Researcher: A site that mixes oily side chains with charged ones poses a double problem: a binder has to shield the first from water without leaving the second buried and unpaired. Our target, a tail assembly chaperone, has such a site, and the binder is a 79-residue helical miniprotein.

The target sequence is: MTAAAQNDIIAQARRRYLAANPLRINSAPTVDIASGKPGEPFRIPNIGDMQIIGCKLGMEYLAICHDDDAVQEWINTAMAIMKDPGLLGILFANVFRGVNVVIGNMIEGAGARTRMQQLAAEAWSRDFSEPFPSEDDDTADYAPETEPW

The starting binder is: MTYQERIKKILSELTKAQLKVYFKIVRSLKTFLWARIQGAELSGGKYPLSDKQLRELQNAIADKAYIIRKIKKKLREMS

The predicted pose of the binder on its target:
């Protein structure tokens, strides 16, 4: 079975599940402090639904993360599930909760923990408000990628 | 040492297996940064990004793209 055929089977199973088990989102009323009038409703996603869907999305992501087109469809699906991009962070937190053990085991199995700590320190030292500096890397360094990693 | 020089040095010290793990992690981080920008564009103004926030996200995406390019180059050299 090809990788593309496996991705189709996964996507079909996901679509079937979500059609039968849509994320439940309730609303709570709010008041606009400045005007005293009704504000935008506060959306309250069902926590149990978020945890189950997050876990399933996390396991799917691990299976398709090498395929750029599948990853884009996965992102579009996550956005469609939440219907509110402001809630996407909560969904992604549940995705990470579902996959953290697998990622941790990969880091330990590769003996990479100390290097990941160094790279995390470098990431925190970088000021992203400053533009990324230009560099003189040769464009030949960007030969076409042929491996799925 | 510059930031880019420190990154290149760290990558040069990684094994092939370690580079593949780091590649998957950095690619995932770039994906989530991009998802934040897409969310703002699709929200119809509900969750806007300020000019400063957008610039910071774009710069963070550029940083992850740089790291991905260097990982790919290094893995190609090891093949």
């Amino acid at each position: 079975m090809t990788a593309a055929a496996q991705n189709d089977i996964i996507a079909q199973a996901r679509r079937r599940y979500l059609a039968a088990n849509p994320l439940r989102i309730n609303s709570a009323p709010t008041v606009d402090i400045a005007s005293g009038k009704p504000g935008e409703p506060f959306r309250i996603p069902n926590i149990g639904d978020m945890q189950i869907i997050g876990c399933k999305l996390g396991m799917e992501y691990l299976a398709i993360c090498h395929d750029d087109d599948a990853v884009q469809e996965w992102i579009n699906t996550a956005m469609a599930i939440m219907k509110d991009p402001g809630l996407l962070g909560i969904l992604f937190a549940n995705v990470f909760r579902g996959v953290n053990v697998v990622i941790g085991n990969m880091i330990e199995g590769a003996g990479a923990r100390t290097r990941m700590q160094q790279l995390a320190a470098e990431a925190w030292s970088r000021d992203f408000s400053e533009p990324f500096p230009s560099e003189d890397d040769d464009t030949a360094d960007y030969a076409p990628e042929t491996e799925p990693w | 040492m510059t930031y880019q020089e420190r990154i290149k040095k760290i990558l040069s010290e990684l094994t092939k297996a370690q580079l593949k793990v780091y590649f998957k992690i950095v690619r995932s981080l770039k994906t989530f940064l991009w998802a934040r920008i897409q969310g703002a564009e699709l929200s119809g103004g509900k969750y806007p990004l300020s000019d400063k926030q957008l610039r910071e996200l774009q710069n963070a995406i550029a940083d992850k793209a740089y790291i991905i390019r260097k990982i790919k180059k290094k893995l190609r050299e090891m093949s």

Modeller: The structures are computed, not measured, so every effect on binding is a prediction too. All mutations are in the binder, and each mutant is compared with the best so far, the working design.

Researcher: Is binding gained or reduced with p.Gln18Glu?

Modeller: Reduced, by prediction, so Gln18 stays. The mutation turns a neutral amide on helix 2 into a negative carboxylate. Neither the start nor the mutant docks in a reliable position, so contacts can't explain the result.

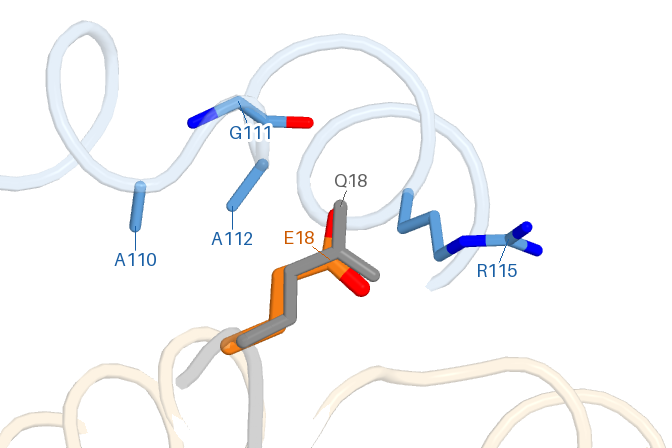
Binder mutation p.Gln18Glu, with the old side chain gray, the new one orange, and target Ala110, Gly111, Ala112 and Arg115 blue. In every panel, a dashed line is a polar contact in that particular model; only those that persist from model to model count as bonds in the text.

Researcher: Is p.Gln38Glu favourable or unfavourable for binding?

Modeller: Unfavourable in the model, and it is dropped. This is the same chemical swap farther along helix 2, again without a trustworthy complex to interpret.

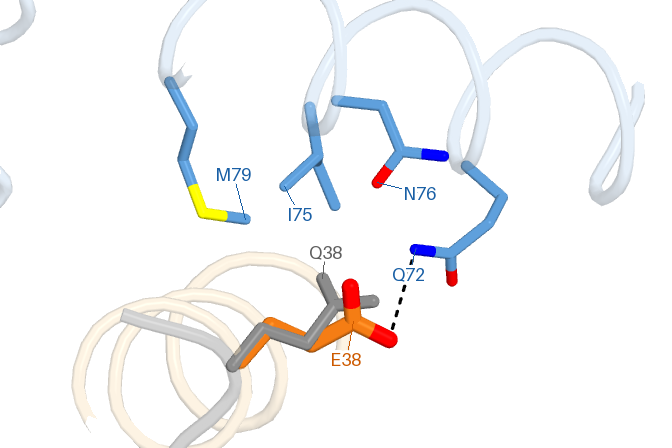
The site of p.Gln38Glu, with target Gln72, Ile75, Asn76 and Met79.

Researcher: Should p.Val21Trp, p.Arg69Gly and p.Ser79Tyr go into the affinity-maturation round together?

Modeller: No; they are predicted to undermine binding. Helix 2 gains a bulky ring, helix 3 trades a positive charge for flexible glycine, and the last residue becomes aromatic. The docking remains uncertain, and no single mutation can be blamed.

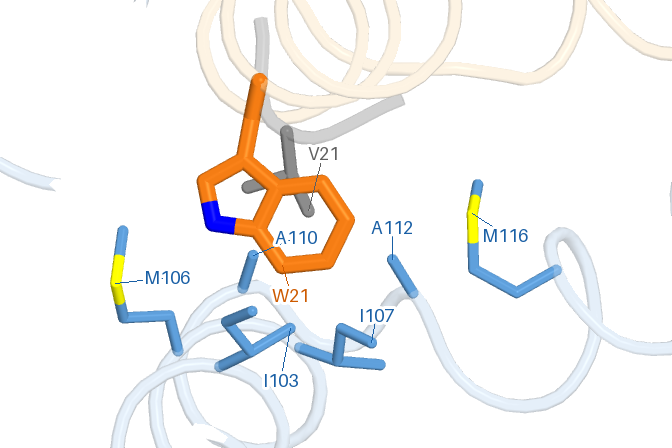
A view of p.Val21Trp with target Ile103, Met106, Ile107 and Met116.

Researcher: Do we gain or lose binding with p.Glu56Tyr?

Modeller: Neither; predicted binding is about unchanged. This mutant can be placed on the target, with its helix 3 tyrosine against target Phe128 and Ser129, but that brings no clear advantage. Glu56 stays.

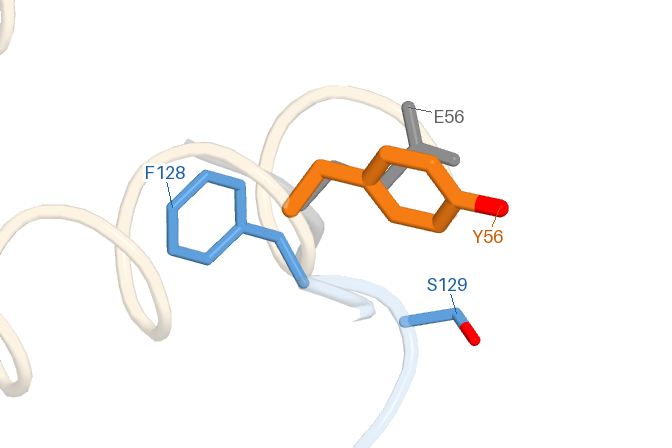
The mutation p.Glu56Tyr beside target Phe128 and Ser129.

Researcher: Tell me whether p.Tyr66Trp is favourable or unfavourable.

Modeller: Favourable for predicted binding. Unlike the start, this mutant has a well-defined complex, in which Trp66 on helix 3 rests against target Phe132. The larger ring system plausibly covers that loop phenylalanine better. This becomes the working design.

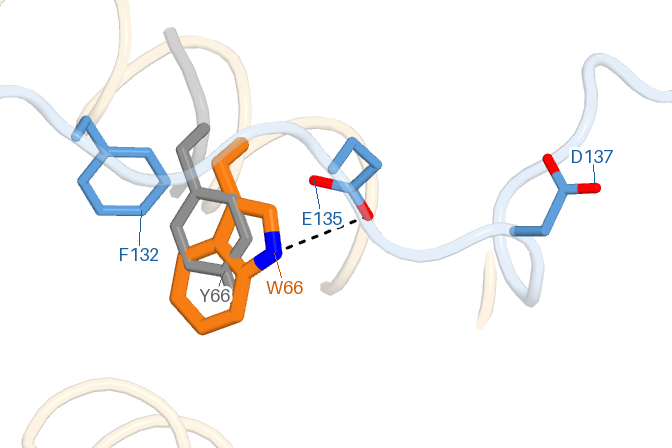
The site of p.Tyr66Trp, with target Phe132, Glu135 and Asp137.

Researcher: Does p.Gly39Glu belong in the maturation round?

Modeller: It's optional; modelled binding seems unaffected. Gly39 on helix 2 only grazes target Met79, whereas glutamate reaches target Pro85. Meanwhile binder Phe32 loses contact with target Ile75, so gain and loss may cancel. The working design keeps glycine.

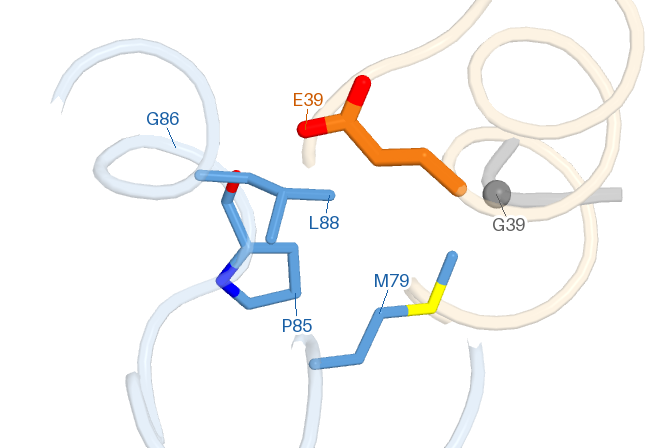
A view of p.Gly39Glu with target Met79, Pro85, Gly86 and Leu88.

Researcher: Is binding gained or reduced with p.Tyr3Lys?

Modeller: Greatly reduced, the prediction says. Tyr3 on helix 1 lies against target Glu122, Arg126 and Phe132, and with lysine the binder can no longer be placed with confidence. A flexible, positive chain probably can't replace the flat ring, and it may repel that arginine. Tyr3 stays.

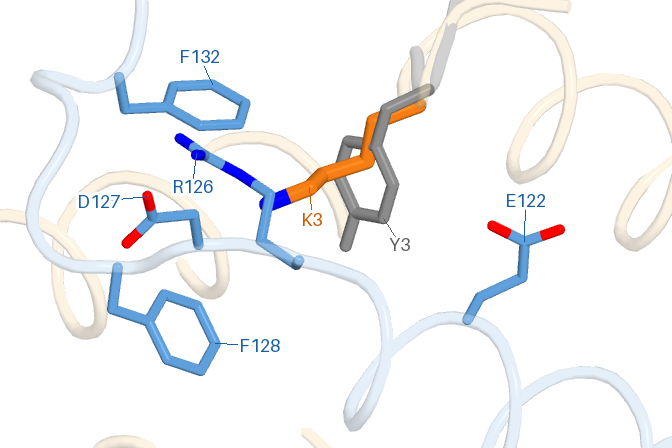
The p.Tyr3Lys mutant laid onto the earlier design's pose, with target Glu122, Arg126 and Phe132.

Researcher: Is the combination of p.Leu14Asn, p.Phe23Gly and p.Lys73Arg favourable or unfavourable?

Modeller: Strongly unfavourable as computed, and it is discarded. In the working design, loop residue Leu14 leans on target Arg115, Phe23 on helix 2 meets target Trp149, and Lys73 on helix 3 forms a salt bridge with target Asp138. The mutant has no dependable docking. Losing hydrophobic side chains or loosening a helix with glycine could be responsible, but the effects aren't separable.

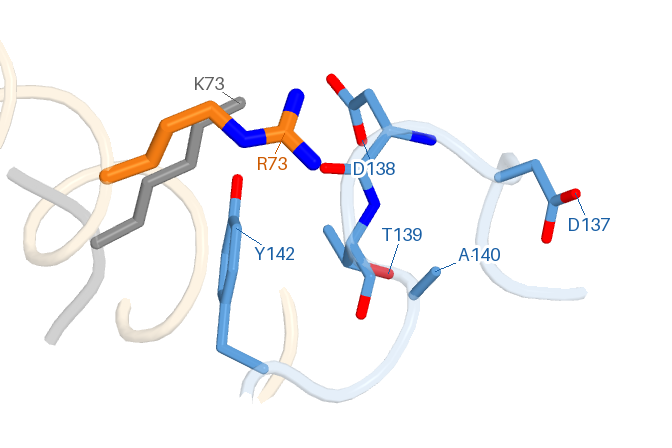
The mutation p.Lys73Arg, overlaid on the earlier design's pose, with target Asp137, Asp138 and Tyr142.

Researcher: Should p.Asn59Asp go forward for maturation?

Modeller: No; it is expected to weaken binding. Asn59 on helix 3 hydrogen-bonds to the backbone of target Phe128 and Glu130, while aspartate merely sits against target Pro131. An amide can donate hydrogen bonds and a carboxylate can't, which likely matters along this loop.

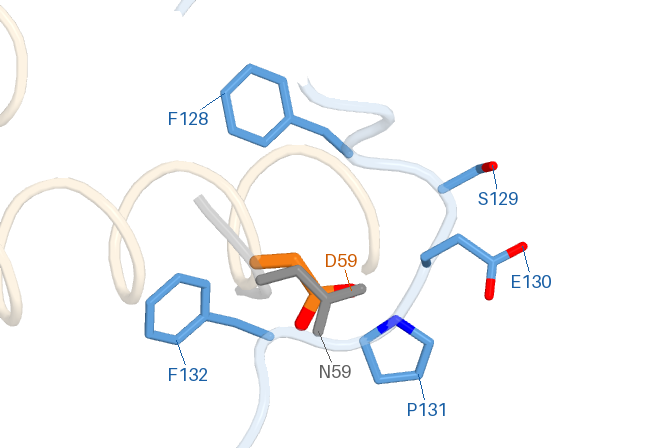
The site of p.Asn59Asp, with target Phe128, Glu130 and Pro131.

Researcher: With Trp66 in the binder, does p.Gln18Glu gain or lose binding?

Modeller: It loses predicted binding here too, so it stays out. Gln18 now visibly hydrogen-bonds to the backbone of target Ala110 and Gly111 and nestles against target Ala112. With glutamate, the complex becomes uncertain. I infer that this backbone also needs a hydrogen-bond donor.

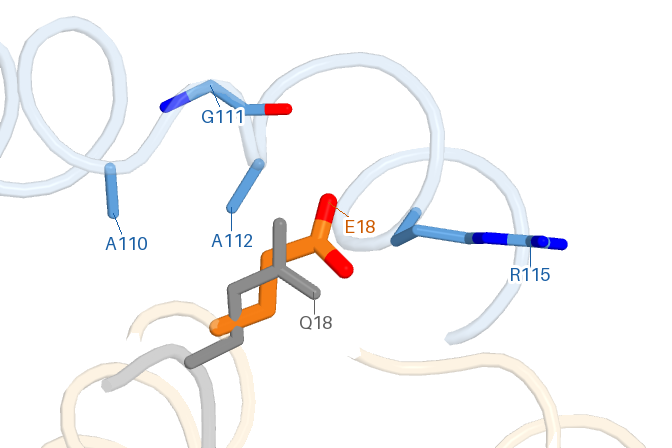
A view of p.Gln18Glu with target Ala110, Gly111, Ala112 and Arg115.

Researcher: Would you call p.Leu42Ala favourable or unfavourable?

Modeller: Favourable, according to the model. Leu42 on helix 2 presses on target Met79, while alanine only brushes that residue and target Pro85. Elsewhere, binder Val21 gains target Met106 and Ile107, and binder Ser28 gains target Tyr61, although binder Phe32 loses target Ile75. Trimming the side chain may let the helix settle better along its length. Ala42 joins the working design.

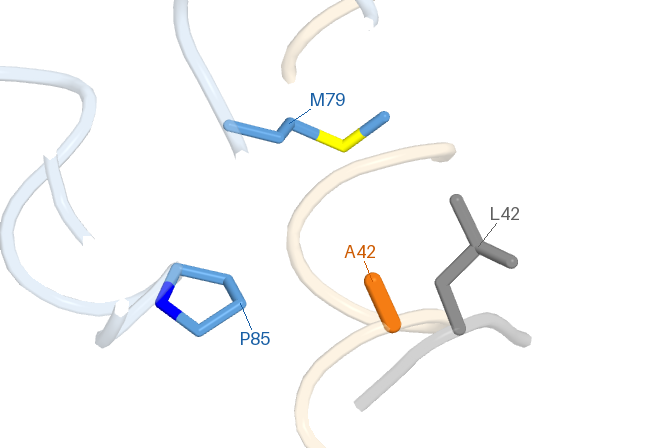
The mutation p.Leu42Ala beside target Met79 and Pro85.

Researcher: Should the maturation round include p.Gln4Asn, p.Phe32Val and p.Asp63Ile as a set?

Modeller: No; the set seems to lower computed affinity. Position 4 on helix 1 touches target Phe132 either way. Phe32 on helix 2 sits among target Trp74, Phe92 and Phe96, but valine reaches only the last. On helix 3, Ile63 keeps the neighbours of Asp63 while giving up its salt bridge to target Arg126.

Binder Thr31 and Ala62 gain contacts with target Tyr61 and Phe132 respectively, and binder Tyr3 loses the latter. Underfilling the aromatic cluster is a plausible cause, though this mutant doesn't isolate it.

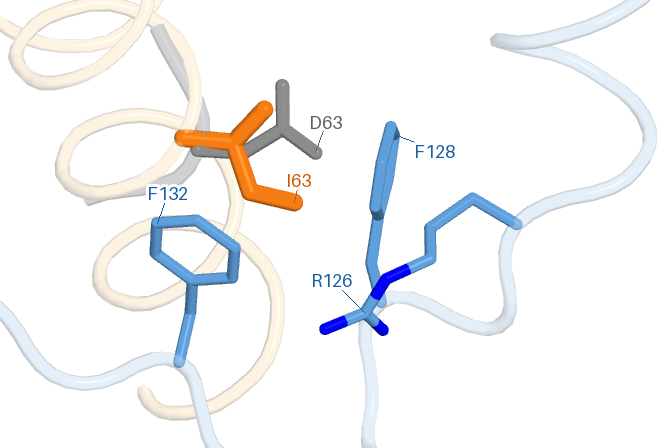
The site of p.Asp63Ile, with target Arg126, Phe128 and Phe132.

Researcher: Is binding gained or reduced with p.Ser28Leu?

Modeller: Gained, in the prediction. Ser28 on helix 2 touches and hydrogen-bonds to target Tyr61. Leucine still does both, bonding through its backbone, and also reaches target Phe96. Nearby, binder Lys24 gains a hydrogen bond to the backbone of target Leu62 and contact with target Met106, while binder Ile25 meets target Ile103. A larger nonpolar side chain appears to suit these aromatic surroundings, and Leu28 is carried forward.

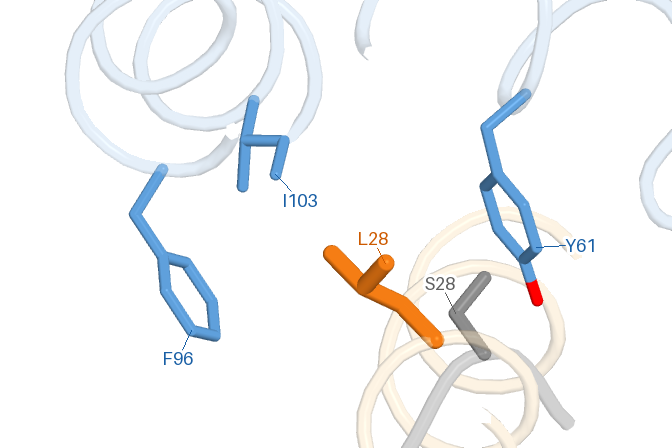
A view of p.Ser28Leu with target Tyr61, Phe96 and Ile103.

Researcher: Are p.Ala17Val, p.Gln18Met and p.Ile25Ala together favourable or unfavourable?

Modeller: Unfavourable by a large predicted margin, so none is kept. All lie on helix 2. Position 17 makes only a glancing contact before and after. Met18 lies against target Met106, Ile107 and Ala110 but lacks glutamine's hydrogen bonds to the target backbone. Ile25 covers target Ile103 and Ile107, whereas alanine scarcely reaches the first. Binder Val21, Lys24 and Arg27 lose contacts too. Both polar and hydrophobic losses may contribute.

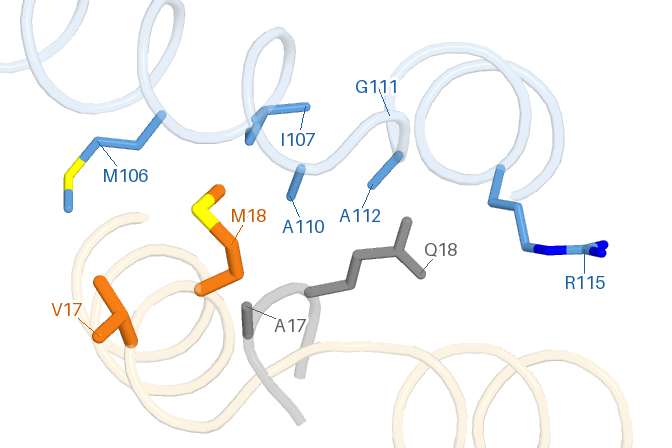
The mutations p.Gln18Met and p.Ala17Val, with target Met106, Ile107, Ala110 and Gly111.

Researcher: Should p.Gln58Asn go into the maturation round?

Modeller: Optional; expected binding is about the same. Neither amide at this helix 3 position holds a consistent contact with the target. Binder Arg76 gains a hydrogen bond to the backbone of target Ala140 and a salt bridge with target Asp141, without evident benefit. Gln58 stays.

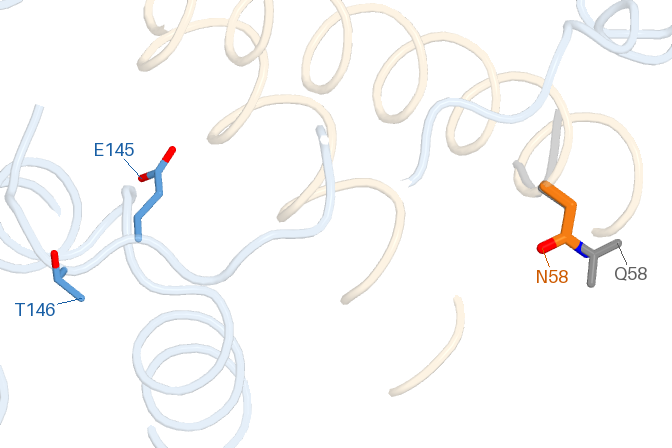
The site of p.Gln58Asn, with target Glu145 and Thr146.

Researcher: Does binding rise or fall with p.Asp63Gly?

Modeller: Neither; it's essentially unchanged in the model. Glycine gives up the salt bridge with target Arg126 and most of the packing against target Phe128 and Phe132, and binder Lys24, Arg27 and Glu56 lose contacts as well. The contacts don't explain this tolerance, but the salt bridge appears dispensable. The working design retains Asp63.

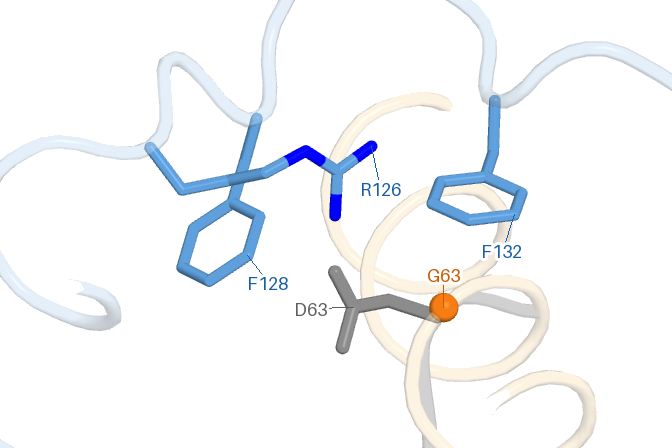
A view of p.Asp63Gly with target Arg126, Phe128 and Phe132.

Researcher: Tell me whether p.Leu14Met, p.Phe23Leu and p.Trp34Ile are jointly favourable or unfavourable.

Modeller: Favourable for computed binding, and all three enter the working design. Met14 rests on target Arg115 as leucine does. Phe23 has no stable contact at this stage, while Leu23 meets target Trp149. On helix 2, Trp34 skims target Gln72 and Ile75, and isoleucine skims only the latter.

Binder Ile10 gains target Gln118, and binder Ser43 gains target Pro85. Binder Arg27 trades its bonds with target Cys65 and Asp68 for a hydrogen bond to the backbone of target Trp149, and binder Lys24 loses target Met106. Better engagement of the target's final tryptophan may help, but the credit belongs to the set.

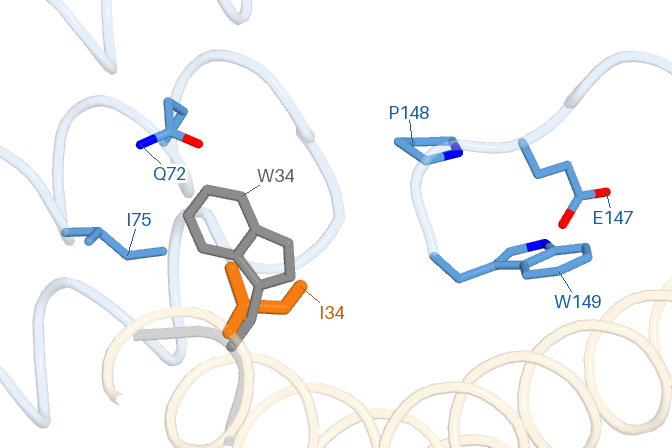
The site of p.Trp34Ile, with target Gln72, Ile75 and Trp149.

Researcher: On this background, should p.Gln38Glu go into the maturation round?

Modeller: It's optional; predicted binding seems unaffected. Glutamine and glutamate both hydrogen-bond to target Gln72, whose amide can partner either, and binder Lys24 regains target Met106. The same mutation fares worse in the starting binder, so its effect apparently depends on context. Gln38 stays.

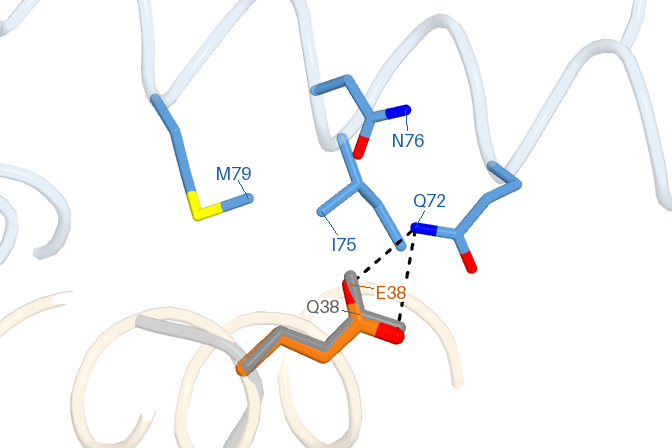
The mutation p.Gln38Glu beside target Gln72, Ile75, Asn76 and Met79.

Researcher: Which design is best overall?

Modeller: The one carrying p.Tyr66Trp, p.Leu42Ala, p.Ser28Leu, p.Leu14Met, p.Phe23Leu and p.Trp34Ile. Its predicted binding is far better than the start's, and its interface is modelled with confidence.

Its sequence is: MTYQERIKKILSEMTKAQLKVYLKIVRLLKTFLIARIQGAEASGGKYPLSDKQLRELQNAIADKAWIIRKIKKKLREMS

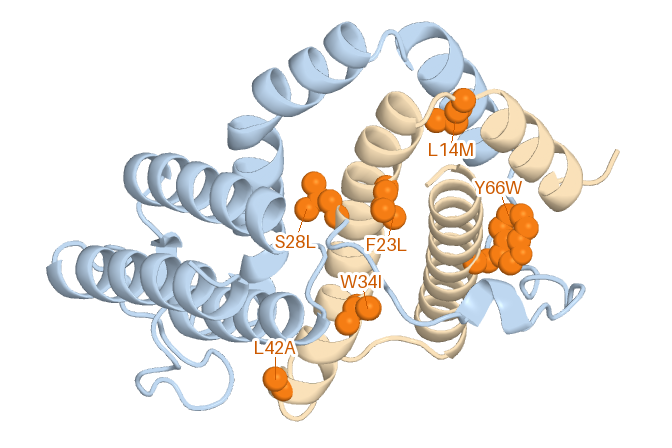
The whole final complex, with the target pale blue, the binder pale orange, and side chains that differ from the start as orange spheres.

Researcher: So what does this target want from a binder?

Modeller: The predictions favour a hydrophobic face on helix 2. Binder Val21 and Ile25 cover the target helix bearing Ile103, Met106 and Ile107, while binder Leu28 and Phe32 fit against the target aromatics Tyr61, Trp74, Phe92 and Phe96. Bulk has to be well placed: leucine beats serine at binder position 28, but alanine beats leucine at 42.

They also favour aromatic rings at binder positions 3 and 66, around target Phe132, and amides at binder positions 18 and 59 that can donate hydrogen bonds to the target backbone. Binder positions 39, 56, 58 and 63 tolerate the single mutations tried. For predicted affinity, avoid acids at 18 and 59 and lysine at 3, and be wary of shrinking Ile25 or Phe32, though that caution rests only on combined mutations.